The starting design was a 121-residue nanobody modelled against a DUF1840 domain-containing protein from Pseudomonadota.

Target sequence: MMIVFRSEVGPDIMMFDEVAQHMMELMAKEKAGRGVVTVEQLPEAIARLKAAVAADRALHSESQSGDDGENQAPRVGTAQRALPLIELLEISLARQKPVLWGV

Starting nanobody: QVQLQESGGGLVQAGGSLRLSCAASGRTISTYSMGWFRQAPGKEREFVAAINGDDGSTNYADSVKGRFTISRDNAKNTVYLQMNSLKPEDTAVYYCAANPTGVFNRNSGYWGQGTQVTVSS

Predicted complex (target, then binder):
């Protein structure tokens, strides 16, 4: 199943169910097919995801990458998966709109 | 940079079958998550099927589950969508998408040009 994170003020972000559940867990949300990050909850959700990104980057010290169209697959971890969601949450906070999924 | 080219679309009678292909060039996609999406006239682009680049697991929209199968041939750098028991409501332009993260955004990532599938009664 694919989960779609939606906000009135940003593009939809679509993830595999397991990836989405990991993001929900990082945001301290129930791992469920439906949910919301309310406007009041957005600052903490953003802070939690950013902390997870920082931890992932520290754990996986990546070489100076020149991967700008070569045949090498980019490294994919929590940092790269969370960044689009962090962006959606940040614009939603700035515009005072919640982020929802499963609706 | 990745370039995606869909093929295999066409006109088919209801109940029929088609196999779509998505050939990738520019980069090996064996570890990418790959998806098929479709857009009917006047509707938003919708998810059809995906294969996870991490573990090869597959996911399908409820409307196509049991009828459509996504598969990958890494030797050919190609992803397929086998479409069986086609219905008129499956009529759409079908797009292939690639993303190394398994996170799809309709405004980013690599997308093909689309192939038309038309299912007649």
């Amino acid at each position: 199943m694919m989960i779609v994170f939606r906000s009135e003020v940003g593009p939809d972000i679509m993830m595999f169910d397991e990836v989405a559940q990991h993001m929900m867990e990082l945001m301290a949300k129930e791992k469920a097919g439906r949910g919301v990050v309310t406007v009041e909850q957005l600052p903490e959700a953003i802070a939690r995801l950013k902390a997870a990104v920082a931890a992932d980057r520290a754990l996986h010290s990546e070489s100076q990458s020149g991967d700008d169209g070569e045949n090498q697959a980019p490294r994919v971890g929590t940092a790269q998966r969370a960044l689009p969601l962090i962006e959606l949450l940040e614009i939603s906070l700035a515009r005072q709109k919640p982020v929802l999924w499963g609706v | 940079q990745v370039q995606l080219q869909e093929s295999g679309g066409g006109l088919v009678q209801a109940g029929g079958s088609l196999r779509l292909s998505c050939a990738a060039s520019g980069r090996t996609i064996s570890t990418y998550s790959m998806g098929w999406f479709r857009q009917a006239p006047g509707k938003e682009r919708e998810f059809v099927a995906a294969i996870n680049g991490d573990d090869g697991s597959t996911n399908y929209a409820d409307s196509v589950k049991g009828r459509f199968t996504i598969s990958r041939d890494n030797a050919k750098n190609t992803v397929y969508l086998q479409m069986n028991s086609l219905k008129p409501e499956d009529t759409a332009v079908y797009y292939c998408a690639a993303n190394p993260t398994g996170v799809f955004n309709r405004n980013s990532g690599y997308w093909g040009q689309g192939t038309q599938v038309t299912v007649s009664s």

The nanobody lay with CDR3 along the target's I13–F16 strand and reached over to the helical residues Q80, R81 and P84. Its S33 in CDR1 and A50, N52 and N59 in CDR2 gathered around target F16, while framework residues F37 and F47 covered target M14. Numbering is sequential along each chain, not an antibody scheme, and every mutation was in the nanobody. All structures and binding effects described here were computed, not measured.

The first step was T101D. This CDR3 threonine packed against target V76 and Q80 and made a backbone hydrogen bond to R81. Predicted binding was sharply reduced, and no reliable pose emerged. Even with an arginine nearby, a carboxylate was probably a poor substitute for a partly nonpolar side chain lying against valine. The starting design remained the working design.

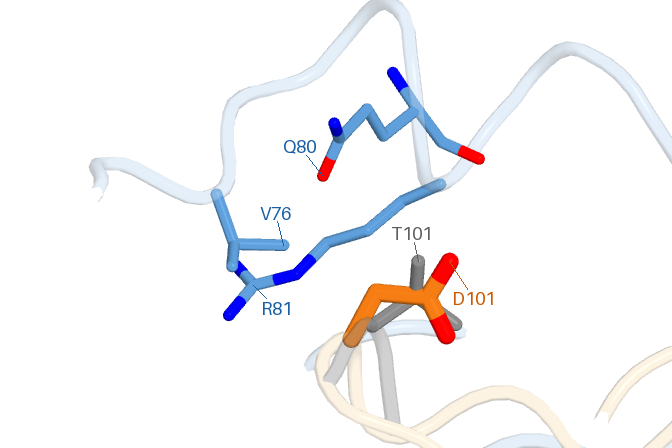
T101D beside target V76, Q80 and R81, with the old side chain gray, the new one orange and target residues blue, as in all the close-ups. Throughout, dashed lines are the polar contacts of just the one model drawn; a bond that most other predictions lack is treated as absent in the text.

Next came N99T/R106M, both in CDR3. N99 had no persistent target contact, and R106 only grazed target D12. The pair was strongly favored by the calculation and became the working design. T99 also stayed clear of the target, but M106 made a backbone-to-backbone hydrogen bond with D12 and packed on D12 and M14, while nanobody A50 gained contact with target M2. Methionine plausibly helped seat the loop along the strand, though an indirect contribution from T99 could not be excluded.

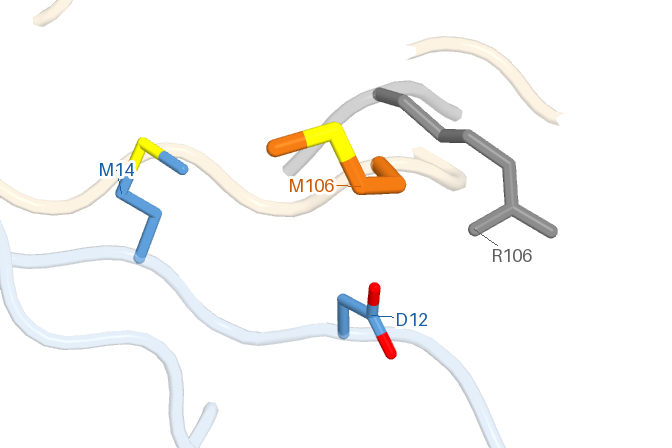
R106M with target D12 and M14.

Y32I/M106K changed a CDR1 tyrosine, by now without a lasting target contact, and the methionine lying on target D12 and M14. Computed binding went down steeply. I32 found no partner, K106 merely brushed target P11, and nanobody A50 lost target M2. Lysine did not pair with D12, which suggested that packing mattered more here than complementary charge, although I32 may have shared the blame.

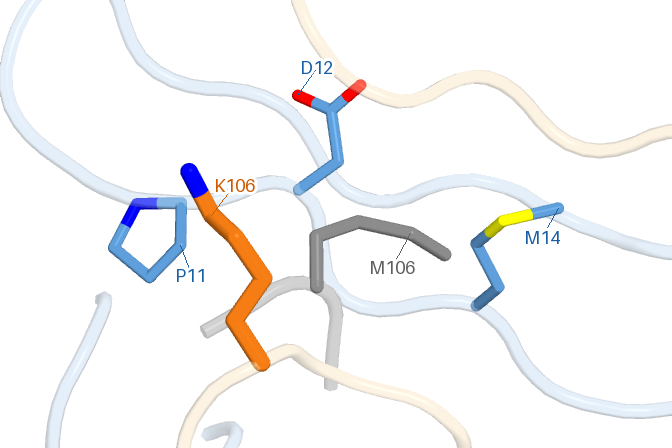
M106K with target P11, D12 and M14.

M106Q was then tried alone, at the same contact with target D12 and M14. Predicted affinity was lower. Glutamine only skimmed D12, without the backbone hydrogen bond, and nanobody A50 and N59 both came away from target M2. Since glutamine is about as long as methionine, this pointed to the nonpolar character of the side chain as what held the segment in place.

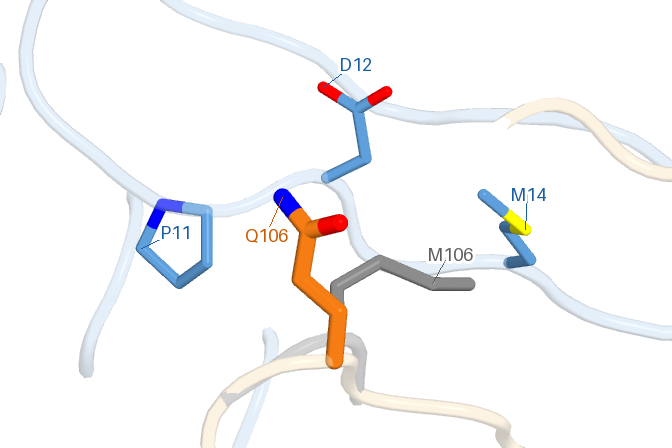
M106Q with target P11, D12 and M14.

P100L/M106R replaced a CDR3 proline in marginal contact with target V76 and put arginine back in place of the methionine on D12 and M14. The calculation disfavored it. L100 packed on target P74, but R106 managed only a light touch on P11. Nanobody A50 lost target M2, and an unfavorable approach of nanobody D55 to target E18 also disappeared. Apparently nothing gained made up for the methionine, so the N99T/R106M design stayed.

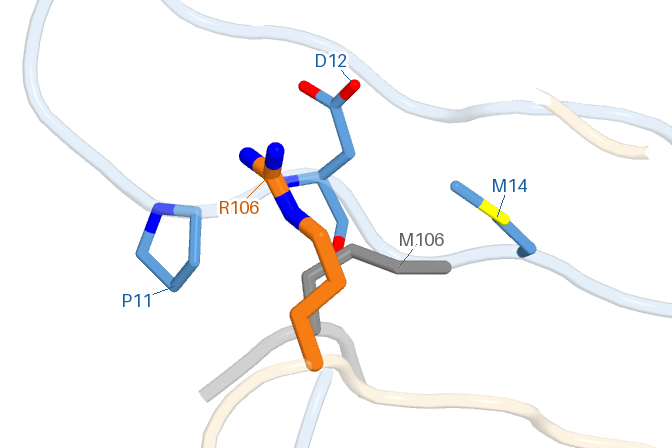
M106R with target P11, D12 and M14.

In Y32F/F104M, the unengaged tyrosine was changed together with a central CDR3 residue: F104 packed on target M2 and F16 and hydrogen-bonded to M14, backbone to backbone. This was predicted to be very damaging. F32 made no steady contact. M104 kept the hydrogen bond and lay on M14, but left M2 and F16. Nanobody F47 lost target M14, N59 lost M2, and M106 lost its bond to D12, suggesting that the ring had helped organize its surroundings.

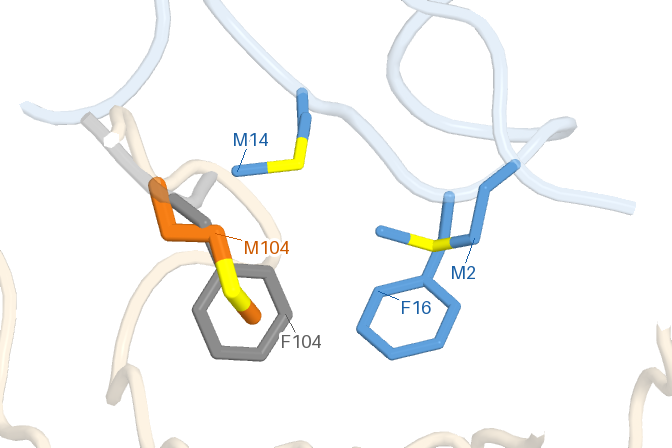
F104M with target M2, M14 and F16.

R27Y/S33A altered CDR1, where R27 no longer held any regular target contact and S33 rested on target F16. Predicted binding was greatly reduced. Y27 stayed off the target and A33 still packed on F16. Nanobody N59 gained F16, A50 lost target M2, and D55 moved away from target E18. These modest shifts did not explain so large a drop.

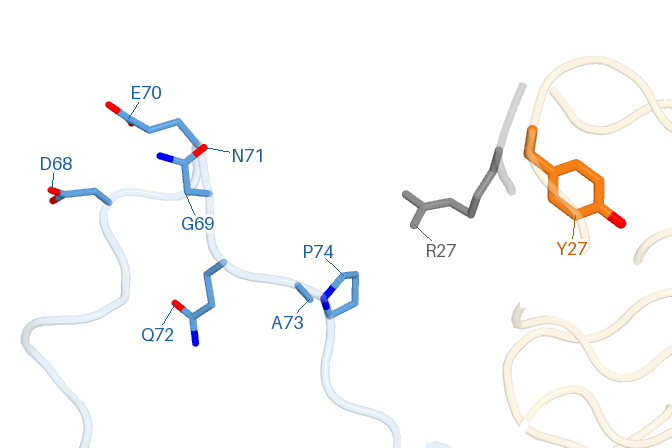
R27Y with the target segment from D68 to P74.

F104D put aspartate in place of the ring lying against target M2 and F16. Computed binding fell a long way, and the complex could not be modelled with confidence. Burying a charge among methionine and phenylalanine side chains would be costly, and the smaller residue would also leave much of the ring's space empty.

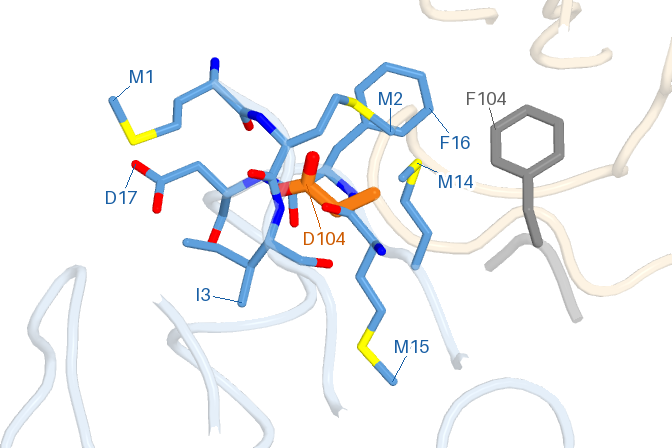
F104D laid onto the earlier design's pose, among target residues including M2, M14 and F16.

Y32W/N52F enlarged both the tyrosine, which had no stable target contact, and the CDR2 asparagine packed on target F16. The combination was heavily disfavored by the calculation, and no convincing pose was found. Crowding around F16 was a reasonable guess, but the two substitutions could not be judged separately.

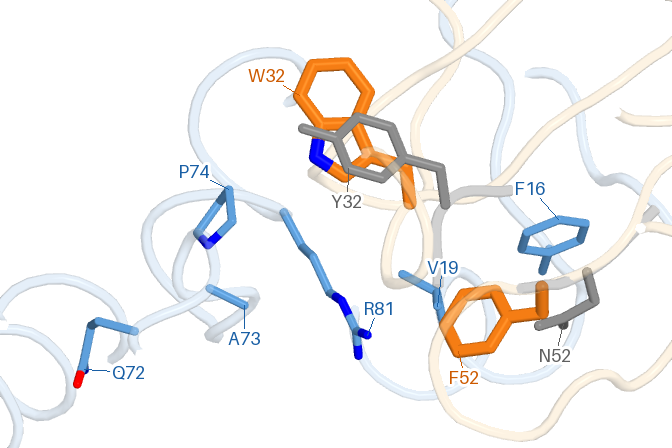
N52F and Y32W with nearby target residues, including F16, V19, P74 and R81.

F104L offered target M2 and F16 an aliphatic side chain in place of the aromatic one. Predicted affinity was much lower. Leucine preserved the backbone bond to M14 but packed on neither M2 nor F16. Further along CDR3, M106 lost its bond and packing with target D12, and N107 lost its packing on P11. Hydrophobicity alone seemed insufficient, and the size and flat shape of phenylalanine were probably needed.

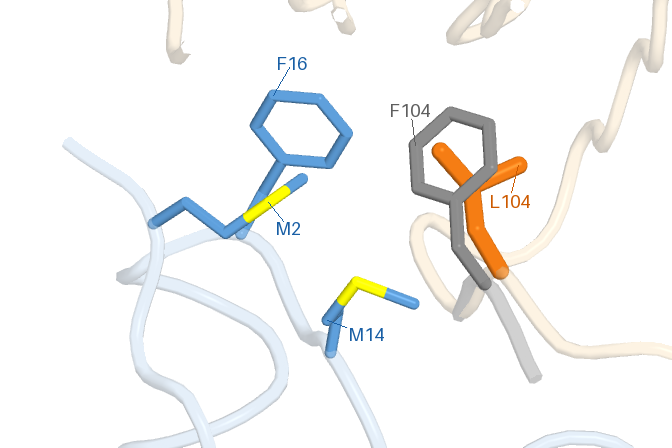
F104L with target M2, M14 and F16.

G102R added a side chain where CDR3 had passed only loosely over target M14, M15 and F16. Computed binding went up, and the mutation entered the working design. R102 made a backbone-to-backbone hydrogen bond with F16, packed on F16, E18 and V19, and formed a salt bridge with E18. The longer backbone pairing and the ion pair likely outweighed having a positive charge close to target R81.

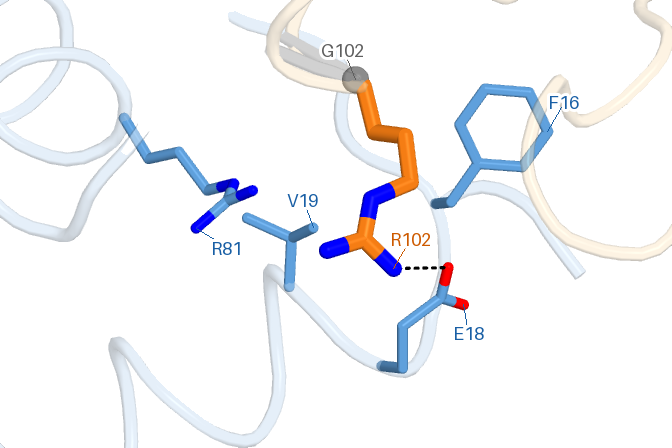
G102R with target F16, E18, V19 and R81.

N52D/M106A followed. N52 now hydrogen-bonded to target E18 as well as packing on F16, and M106 still held D12 and M14. Predicted binding dropped markedly. D52 stayed on F16 but lost the hydrogen bond, as expected when an amide donor becomes a carboxylate facing another carboxylate. A106 had no sustained contact, presumably being too short. Either loss could have accounted for the result.

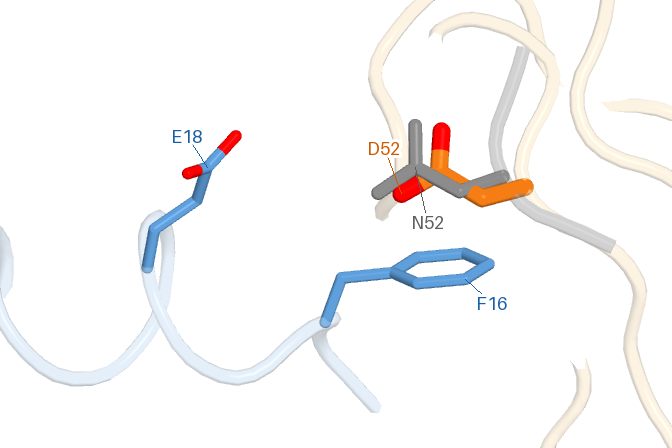
N52D with target F16 and E18.

Y32I/S33K changed neighboring CDR1 residues, the tyrosine just reaching target P74 and the serine lying against F16. The calculation strongly disfavored the pair and gave no dependable pose. A long, charged lysine may not have fitted where serine met the ring, but I32 had appeared in an earlier unfavorable pair and could also have contributed.

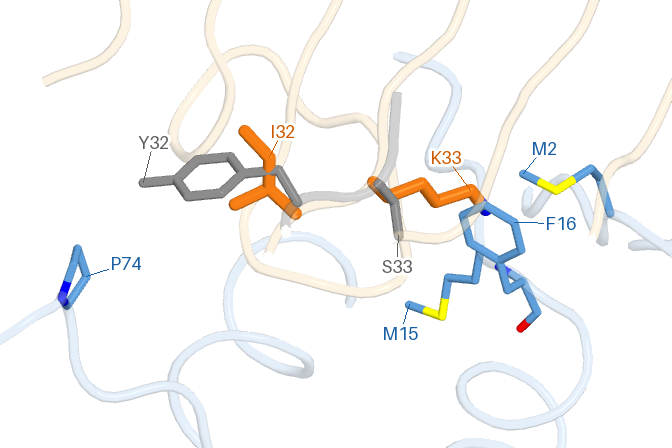
S33K and Y32I laid onto the earlier design's pose, with target M2, M15, F16 and P74.

Y32N/N105E paired another replacement of the tyrosine near target P74 with a change to the CDR3 asparagine packed on target I13. It was predicted to be severely damaging, and the binding mode became uncertain. Glutamate may have been unwelcome beside I13 and near the acidic D12, or the tyrosine may have supported the nanobody's own loops.

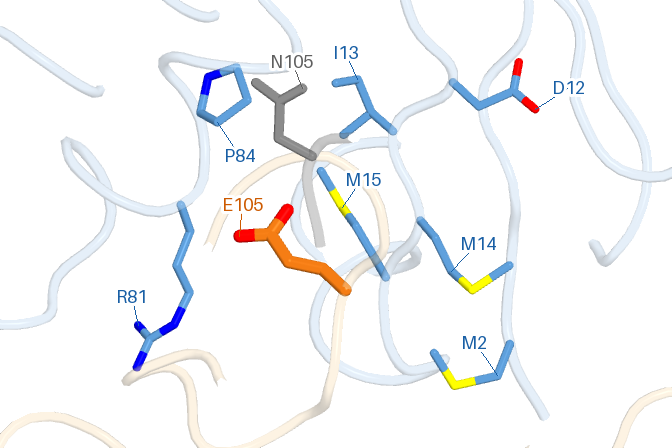
N105E laid onto the earlier design's pose, among target residues including D12, I13 and M14.

R27Y/I51M involved two peripheral contacts: R27 brushed target Q72, A73 and P74, and I51 in CDR2 grazed F16. Predicted affinity was lower. Y27 made no lasting contact, and M51 touched F16 as lightly as isoleucine had. The contacts offered little explanation, and the G102R design was kept.

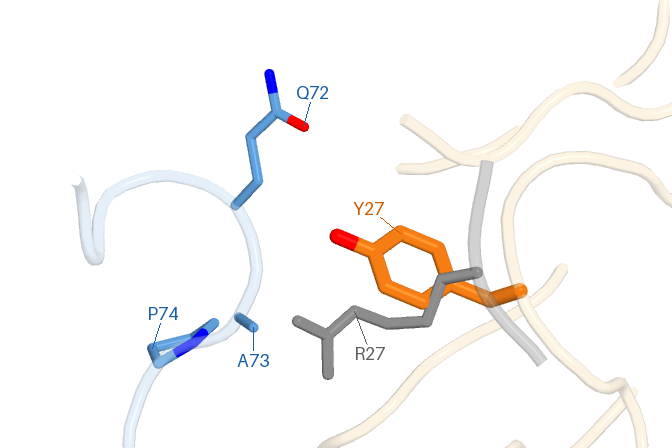
R27Y with target Q72, A73 and P74.

R27M/R102S removed both the arginine skimming target Q72–P74 and the one engaged with F16, E18 and V19. Computed binding went down. M27 did not hold on to the target, and S102 kept only packing on F16, without the backbone bond or salt bridge. Nanobody N52 lost its hydrogen bond to E18, while D54 regained a salt bridge to target R81 seen in the starting design. That was apparently too little to offset the losses around E18.

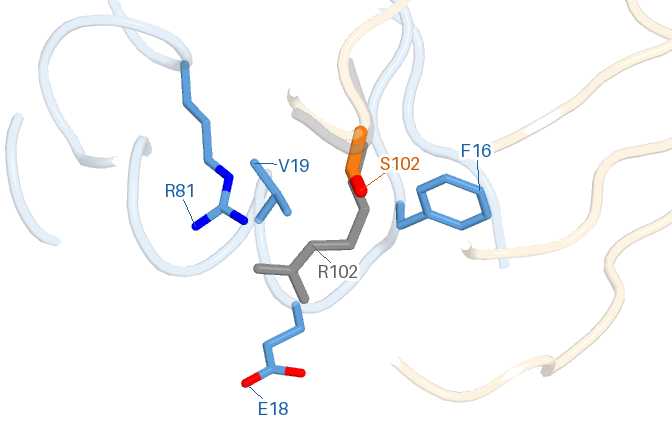
R102S with target F16, E18, V19 and R81.

N52D/V103I changed the asparagine that contacted target F16 and E18, along with the CDR3 valine nestled among target M15, R81 and P84. Predicted binding was substantially reduced. D52 again lost the bond to E18. I103 kept M15 and R81 but exchanged P84 for V19, and nanobody T101 lost target Q80. The extra methyl group may have displaced the loop, although N52D, common to two large drops, was an equally plausible cause.

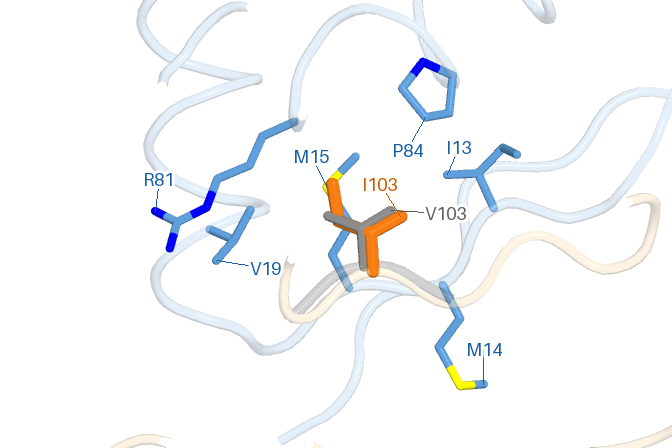
V103I with target I13, M14, M15, V19, R81 and P84.

D55S/R102K replaced a CDR2 aspartate that had no steady target contact and the arginine bridging to target E18. The pair was predicted to be advantageous and was carried forward. S55 remained unengaged. K102 kept the backbone bond to F16, the packing on F16 and V19 and the salt bridge, and still lay near target R81. Removing an acid that had earlier sat close to E18 might have helped, but the contacts did not show which mutation was responsible.

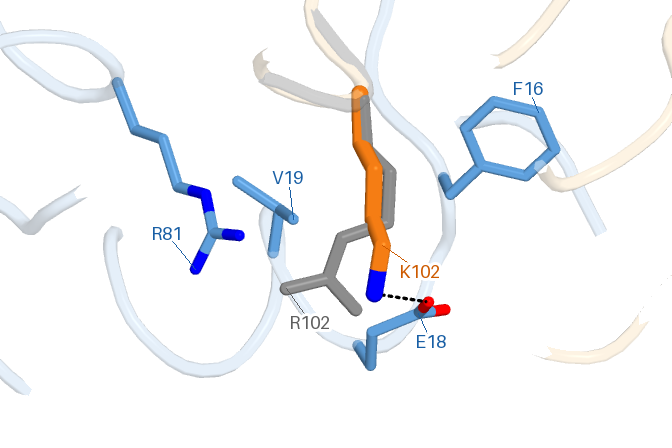
R102K with target F16, E18, V19 and R81.

That design was the best of the run. It carried D55S, N99T, G102K and R106M relative to the start, with a confidently modelled interface and much higher predicted affinity.

Final nanobody: QVQLQESGGGLVQAGGSLRLSCAASGRTISTYSMGWFRQAPGKEREFVAAINGDSGSTNYADSVKGRFTISRDNAKNTVYLQMNSLKPEDTAVYYCAATPTKVFNMNSGYWGQGTQVTVSS

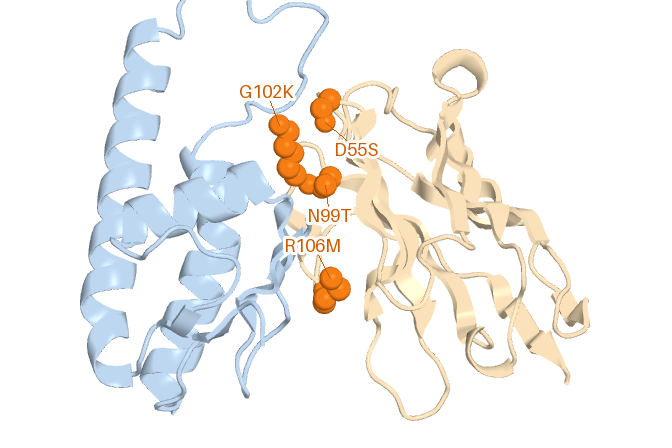
The final complex, with the target pale blue, the nanobody pale orange and side chains that differ from the start as orange spheres.

For this target, the predictions favored a CDR3 that runs along the D12–F16 stretch, with backbone hydrogen bonds from nanobody positions 102, 104 and 106 to target F16, M14 and D12. Position 104 called for phenylalanine against target M2 and F16, and position 106 for a long, nonpolar methionine. At 102, lysine or arginine reached target E18 while packing on V19. Nanobody T101 and V103 supplied compact side chains against the target surface around V76, Q80, R81 and P84. The best design also kept S33, A50 and N52 around target F16, with N52 hydrogen-bonding to E18, and F37, F47 and N59 over the target's M1, M2 and M14.

The calculations argued against acids at nanobody positions 101 and 104, leucine or methionine at 104, and polar, charged or short residues at 106. On the weaker evidence of paired mutations, they also discouraged acids at 52 and 105 and larger side chains at 33, 52 and 103. Every variant that changed R27 or Y32 had lower predicted binding too, always with a second mutation present, so sparse contact with the target was no assurance that a residue could be freely replaced.